User: This site on a Bacillota thioredoxin mixes greasy side chains with charged ones. How can a nanobody cover the former without clashing with the latter or stranding them away from water?

Target: MLDDPGLIIIDFWAEWCQPCKMMAPVFAELNGEEDKVKFCKVNVDEQPNLASMFGIDSIPTLAVVQDRHTLTGMVGVHDKADIKAMLEKCKA

Starting nanobody: QVQLQESGGGLVQAGGSLRLSCAASGNTDSIVFMGWYRQAPGKEREFVAGIIFDIIGYADSVKGRFTISRDNAKNTVYLQMNSLKPEDTAVYYCAALLYDNERLYWGQGTQVTVSS

Predicted starting complex, target first:
């Protein structure tokens, strides 16, 4: 894992963030379908510095890590189709 | 499940150097993030440095003095601490985040004491 990441998507969220909670089921569905993508969640109240490390200043935000270093972000609420399209774009 | 074991702490004079190590075992293939936090007596645990693949971050208070690195063959991350100050005195904890997990796993900590 540390040396061979593939494609990783990180969901930055918080308990007070209602739009984040609306996206949670979508994130879980994608995790069940995307077997070549690794899914992580980071609670920004519990890990504010980890969020800062990725430059996260609003939530919900999905951060995609490609090729060990390239970051792509999706700020705001997105449906399954939007997220899936982003993941396909990152795979290309 | 991962286990994290820190080592390398000790007593050092101000201006000196120490190198901390954190060896990970168990489900290490699932590790996404590894990093260092510290906690001084009576204070909250604070972020020091972290690494995800080639992405590295540091707390402002340690930039230019501390360097995080890793040895993937040993599933180990290191914290090289130079130009140490008494203010760096704390218990240093290794932390890891695994994919499909929402919370950090923590090591037991290693004491670093910087005397004036």
């Amino acid at each position: 894992m540390l040396d061979d990441p593939g494609l990783i998507i990180i969901d930055f969220w918080a308990e007070w963030c209602q739009p984040c909670k609306m996206m949670a089921p979508v994130f879980a569905e994608l995790n069940g379908e995307e077997d070549k993508v690794k899914f992580c969640k980071v609670n920004v109240d519990e890990q504010p510095n980890l969020a800062s490390m990725f430059g996260i200043d609003s939530i919900p935000t999905l951060a995609v890590v490609q090729d060990r270093h390239t970051l792509t972000g999706m700020v705001g609420v997105h449906d399954k189709a939007d997220i899936k399209a982003m993941l396909e774009k990152c795979k290309a | 499940q991962v286990q994290l074991q820190e080592s390398g702490g000790g007593l050092v004079q101000a201006g000196g150097s120490l190198r901390l190590s954190c060896a990970a075992s168990g489900n290490t293939d699932s590790i996404v993030f590894m990093g260092w936090y510290r906690q001084a007596p009576g204070k909250e645990r604070e972020f020091v440095a972290g690494i995800i693949f080639d992405i590295i971050g540091y707390a402002d208070s340690v930039k230019g003095r501390f360097t995080i690195s890793r040895d993937n063959a040993k599933n180990t991350v290191y914290l090289q601490m130079n130009s140490l100050k008494p203010e760096d005195t704390a218990v240093y904890y290794c932390a890891a985040l695994l994919y499909d997990n929402e919370r950090l796993y923590w090591g037991q900590g290693t004491q670093v004491t910087v005397s004036s």

Model: It has to match shape and polarity patch by patch. All structures and binding effects here are computed predictions, not measurements. Numbering runs sequentially along each chain, not by an antibody scheme. Substitutions are in the binder, and the residues they touch are the target's.

User: I31 in CDR1 grazes M1 and L2, and I52 in CDR2 rests on F54. Could I31M with I52Q cost the binder some grip?

Model: Yes, the predicted grip loosens sharply, and no reliable pose emerges. A polar amide may suit the greasy F54 poorly, though this mutant cannot separate the two substitutions.

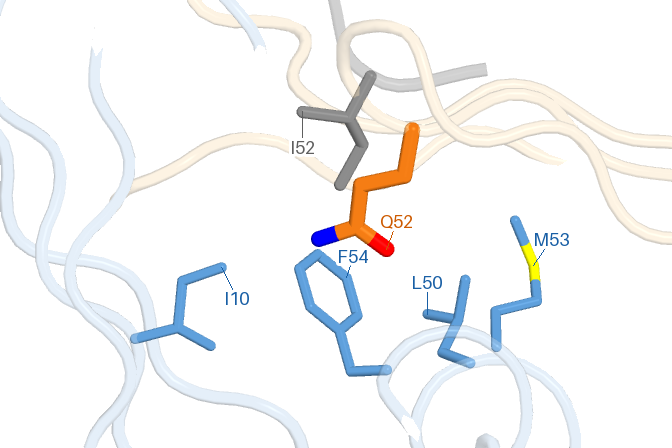
I52Q near target L50, M53 and F54, with the old side chain gray, the new one orange and target residues blue. Dashes in these pictures mark polar contacts in a single prediction; the text follows the consensus of the predictions, so the two can differ.

User: F53 in CDR2 lies against L2, P5, I8, V65 and R68. Would F53Y be preferred?

Model: No, neither is predicted to bind better. Tyrosine touches D4, P5, I8 and V65, so the ring probably still covers enough nonpolar surface.

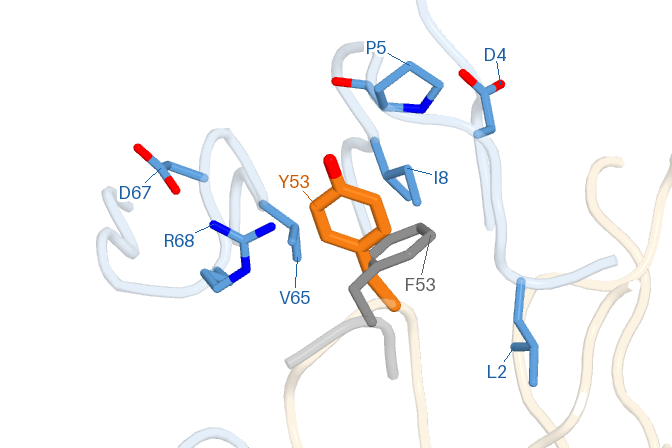
F53Y among target P5, I8, V65 and R68.

User: I51 in CDR2 brushes M53. D100 in CDR3 hydrogen-bonds to N31 and pairs backbones with F39. Does the I51P, D100G mutant bind less well?

Model: Yes, far less well in the prediction, with no trustworthy pose. Proline removes a backbone donor and glycine adds flexibility, so either could unsettle its loop.

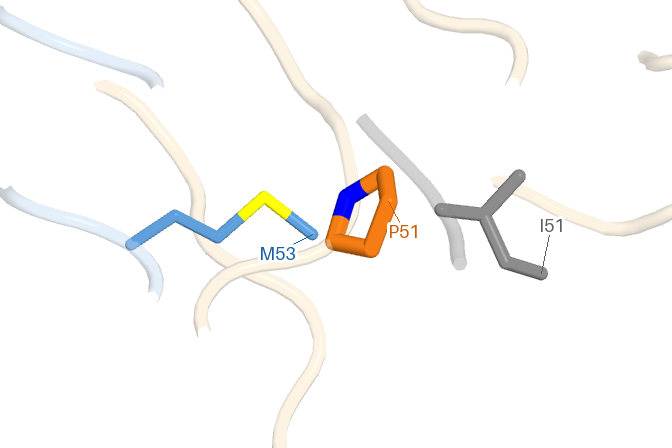
I51P near target M53, with the mutant laid onto the earlier design's pose.

User: D29 in CDR1 has no lasting contact. Is D29M likely to strengthen binding?

Model: No, it is predicted to be neutral. Methionine only skims M1 and L2, probably burying too little to matter.

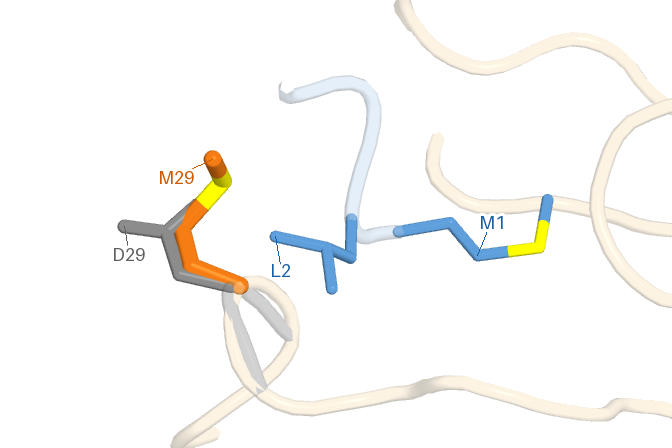
D29M near target M1 and L2.

User: Could I31L, at that light contact with M1 and L2, loosen the grip?

Model: No, the modelled grip stays as before. Leucine grazes L2, and such a marginal contact seems indifferent to branching.

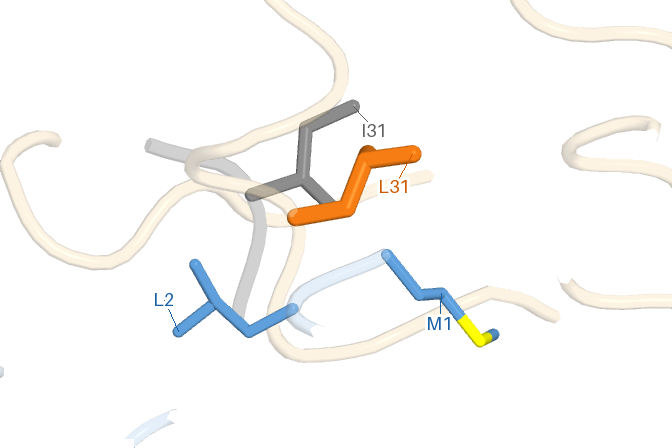
I31L beside target M1 and L2.

User: I55 in CDR2 nestles against M53, F54 and L71. Would I55D be preferred?

Model: No, the starting design is predicted to bind better, and the mutant has no dependable pose. A carboxylate probably pays heavily for shedding water against these hydrophobic residues.

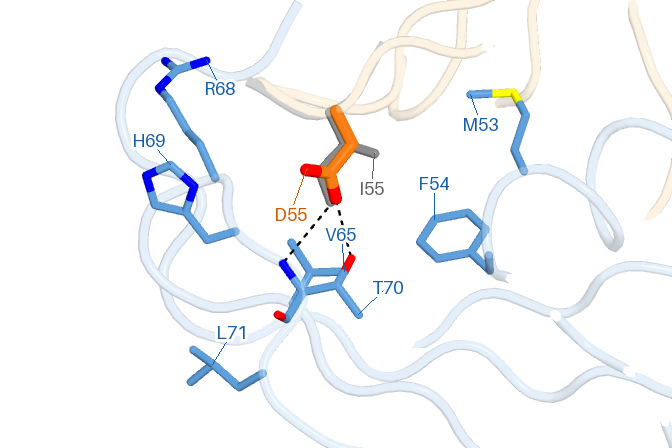
I55D near target M53, F54 and L71.

User: F53M replaces the ring near I8 and V65, while G57N changes a CDR2 glycine that brushes M53. Does this mutant bind less well?

Model: No, it is expected to bind about as well. The new methionine touches P5, I8, V65 and R68, and the asparagine meets target M53. A flexible hydrophobe can apparently stand in for the ring, at least in this pairing.

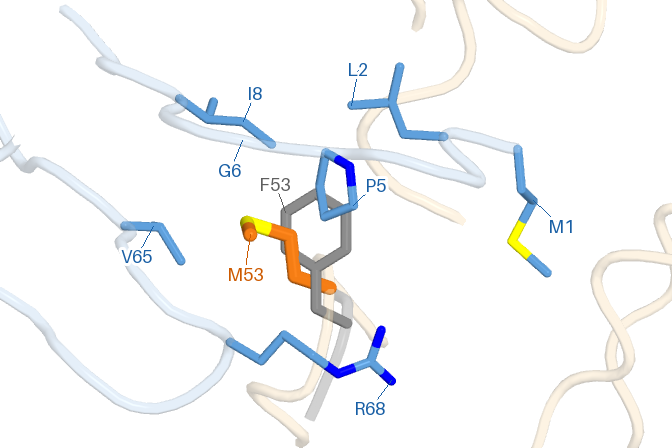
F53M among target P5, I8, V65 and R68.

User: M34, at the end of CDR1, makes no consistent contact. Is M34V likely to strengthen binding?

Model: Yes, the prediction improves, making this the best design so far. Valine touches M1, and binder F33 gains contact with target M53. A small shift in the loop may be responsible.

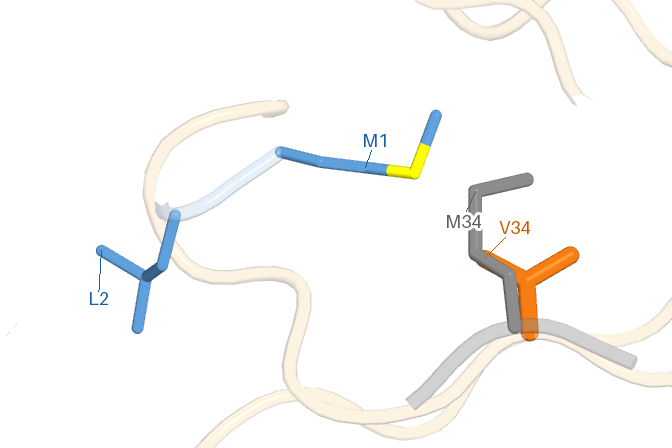
M34V near target M1 and L2.

User: With V34 carried forward, consider Y99 in CDR3, which leans on K38. Could Y99R cost some grip?

Model: Yes, the predicted loss is large, and no credible pose remains. A ring can lie along lysine's carbon chain, whereas arginine probably repels its charge.

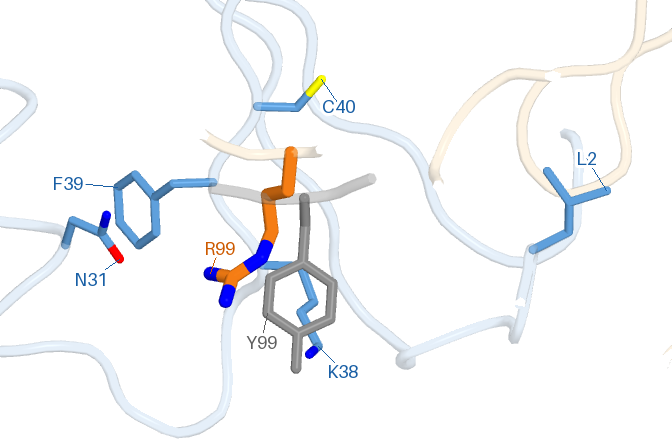
Y99R near target K38, F39 and C40.

User: V32 in CDR1 touches I8 and C40. Would V32I be preferred over the best design so far?

Model: Yes, it is predicted to bind better, and it is kept. Isoleucine touches only C40, but binder I52, F53 and Y99 gain contacts with target L50, F54 and C40, respectively. Better packing seems to outweigh lost polar links, including binder D54's salt bridge to R68 and D100's hydrogen bond to N31.

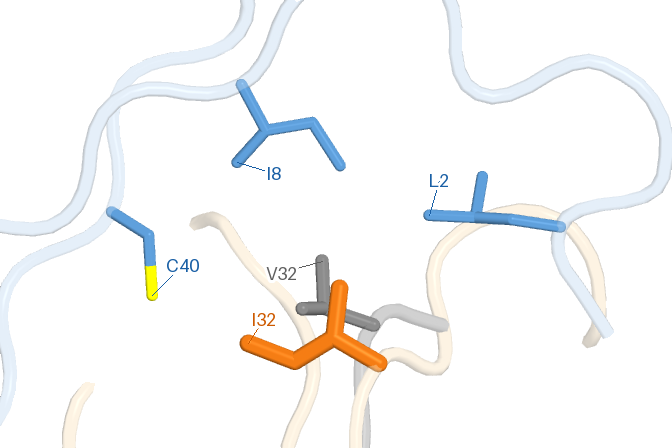
V32I near target I8 and C40.

User: L97 in CDR3 only just reaches V42 and L50. Does adding L97F make the design bind less well?

Model: No, predicted binding improves, so F97 joins V34 and I32. The ring settles against V42, Q47 and L50, probably filling space that leucine leaves open. Binder D54 also regains its salt bridge.

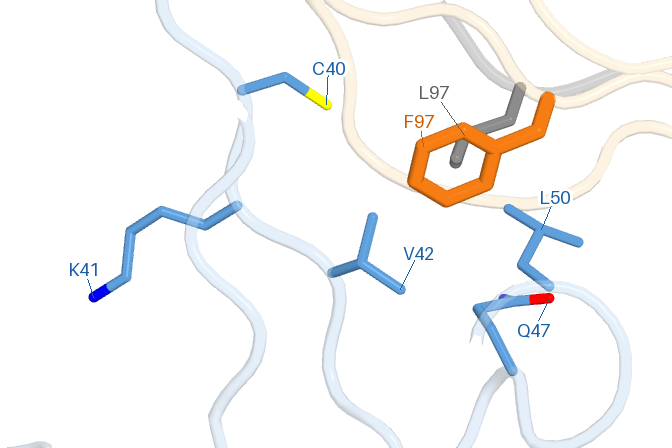
L97F among target V42, Q47 and L50.

User: Is replacing that ring through F97R, together with L104I at a CDR3 contact with Q47, likely to strengthen binding?

Model: No, the pair is predicted to be neutral and is not kept. Arginine hydrogen-bonds to Q47 and the backbone of K41, while isoleucine still touches Q47. The new polar bonds may offset the lost packing.

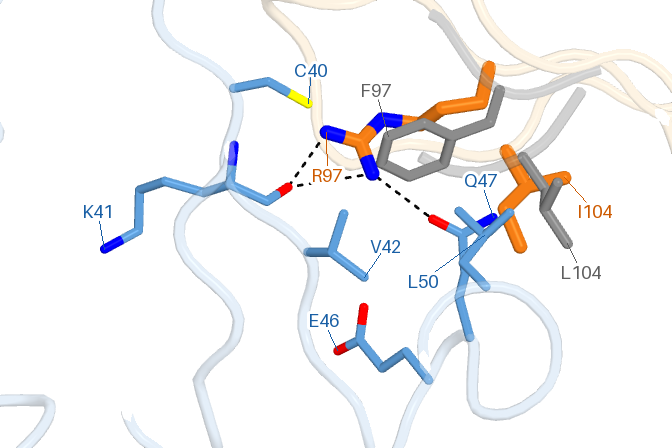
F97R and L104I near target K41, V42, Q47 and L50.

User: Binder F53 now contacts I8, I10, F54, V65 and R68. Could F53Y cost some grip in this setting?

Model: No, the computed grip holds, and phenylalanine stays. Tyrosine trades I8, I10 and F54 for L2, D3 and P5, perhaps because its hydroxyl favors more polar surroundings.

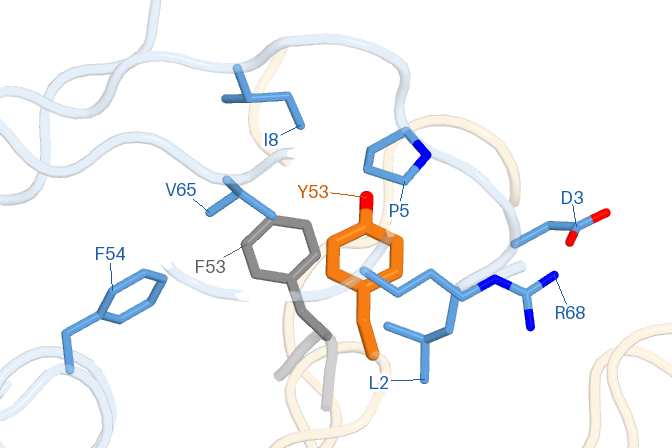
F53Y among target L2, D3, P5, V65 and R68.

User: V34 touches M1, and F97 touches V42, Q47 and L50. Would V34M with F97Y be preferred?

Model: Yes, the mutant is predicted to bind better and becomes the best design so far. The restored methionine also touches M1. Tyrosine keeps the ring's contacts and adds a hydrogen bond to the backbone of K41, while binder E102 gains one to W13. Combining packing with a polar bond is a plausible reason, but neither substitution is isolated.

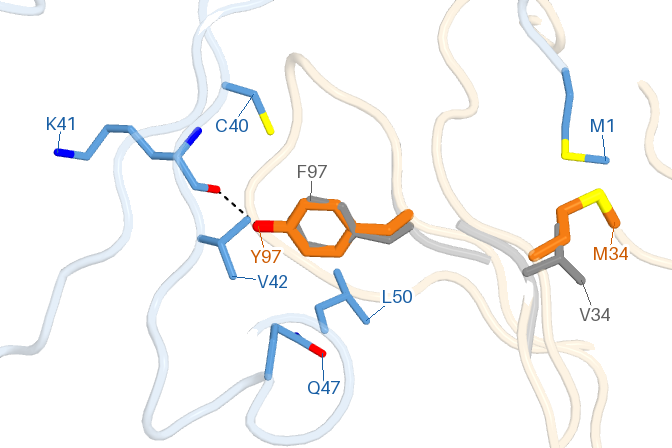
F97Y and V34M with target M1, K41, V42, Q47 and L50.

User: M34 rests on M1, and I52 on L50, M53 and F54. Does the M34V, I52A mutant bind less well?

Model: No, about as well by prediction, so the design is unchanged. Valine only grazes M1, and alanine retains just F54. The contacts don't explain why that costs so little, but bulk at binder position 52 seems dispensable in this pairing.

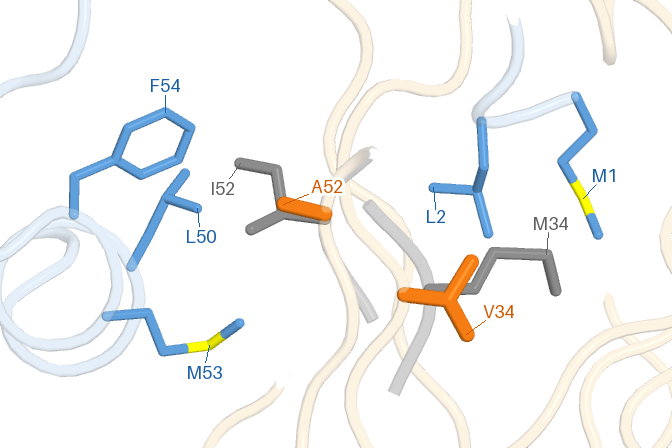
I52A and M34V with target M1, L50, M53 and F54.

User: Y99 now lies against both K38 and C40. Is Y99R likely to strengthen binding here?

Model: No, it is predicted to weaken it greatly. Arginine keeps both contacts and forms a salt bridge with D4, but sits near K38's positive charge. Repulsion and loss of the ring probably outweigh the bridge.

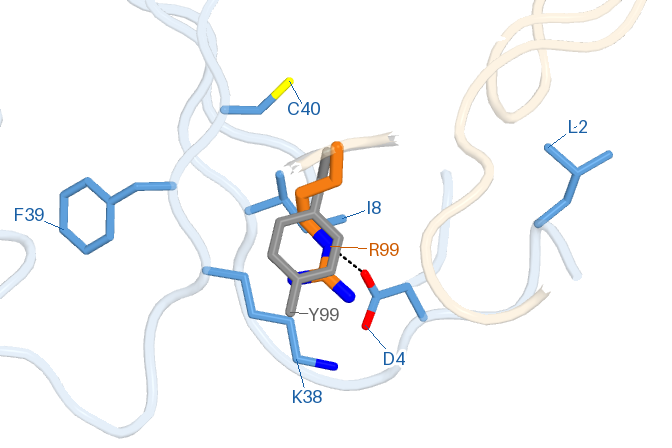
Y99R near target D4, K38 and C40.

User: Which design comes out best overall?

Model: The one carrying V32I and L97Y, with M34 restored. It is predicted to bind far better than the start, with a confidently modelled interface.

Final nanobody: QVQLQESGGGLVQAGGSLRLSCAASGNTDSIIFMGWYRQAPGKEREFVAGIIFDIIGYADSVKGRFTISRDNAKNTVYLQMNSLKPEDTAVYYCAAYLYDNERLYWGQGTQVTVSS

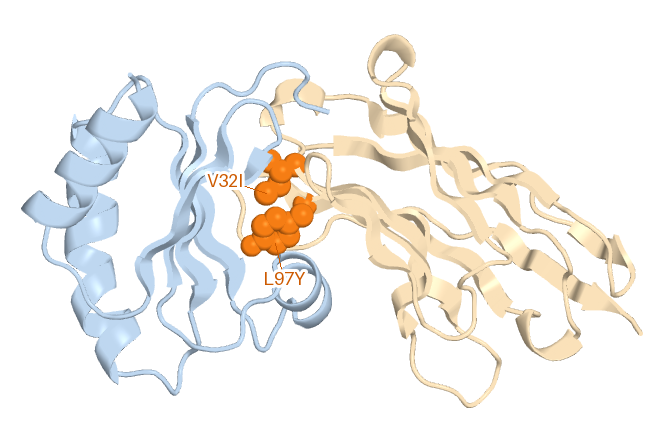
The final complex, with the target pale blue, the binder pale orange and side chains that differ from the start as orange spheres.

User: What does this target want from a binder?

Model: The predictions favor hydrophobic coverage with well-placed hydrogen bonds. In CDR3, they favor a ring at 97 against target V42, Q47 and L50, with tyrosine also reaching the backbone of K41, and tyrosine at 99 against K38 and C40. In CDR1, they favor isoleucine over valine at 32.

Binder F33, I52 and I55 cover the target's L50, M53 and F54 patch. Binder position 53 accepts phenylalanine, tyrosine or, in one pairing, methionine against V65 and its neighbors. The substitutions at 29 and 31 alone make little predicted difference.

The predictions argue against aspartate at 55 and arginine at 99, even when that arginine gains a salt bridge. They also disfavor the pairs I31M with I52Q and I51P with D100G, though the blame within each pair is unresolved.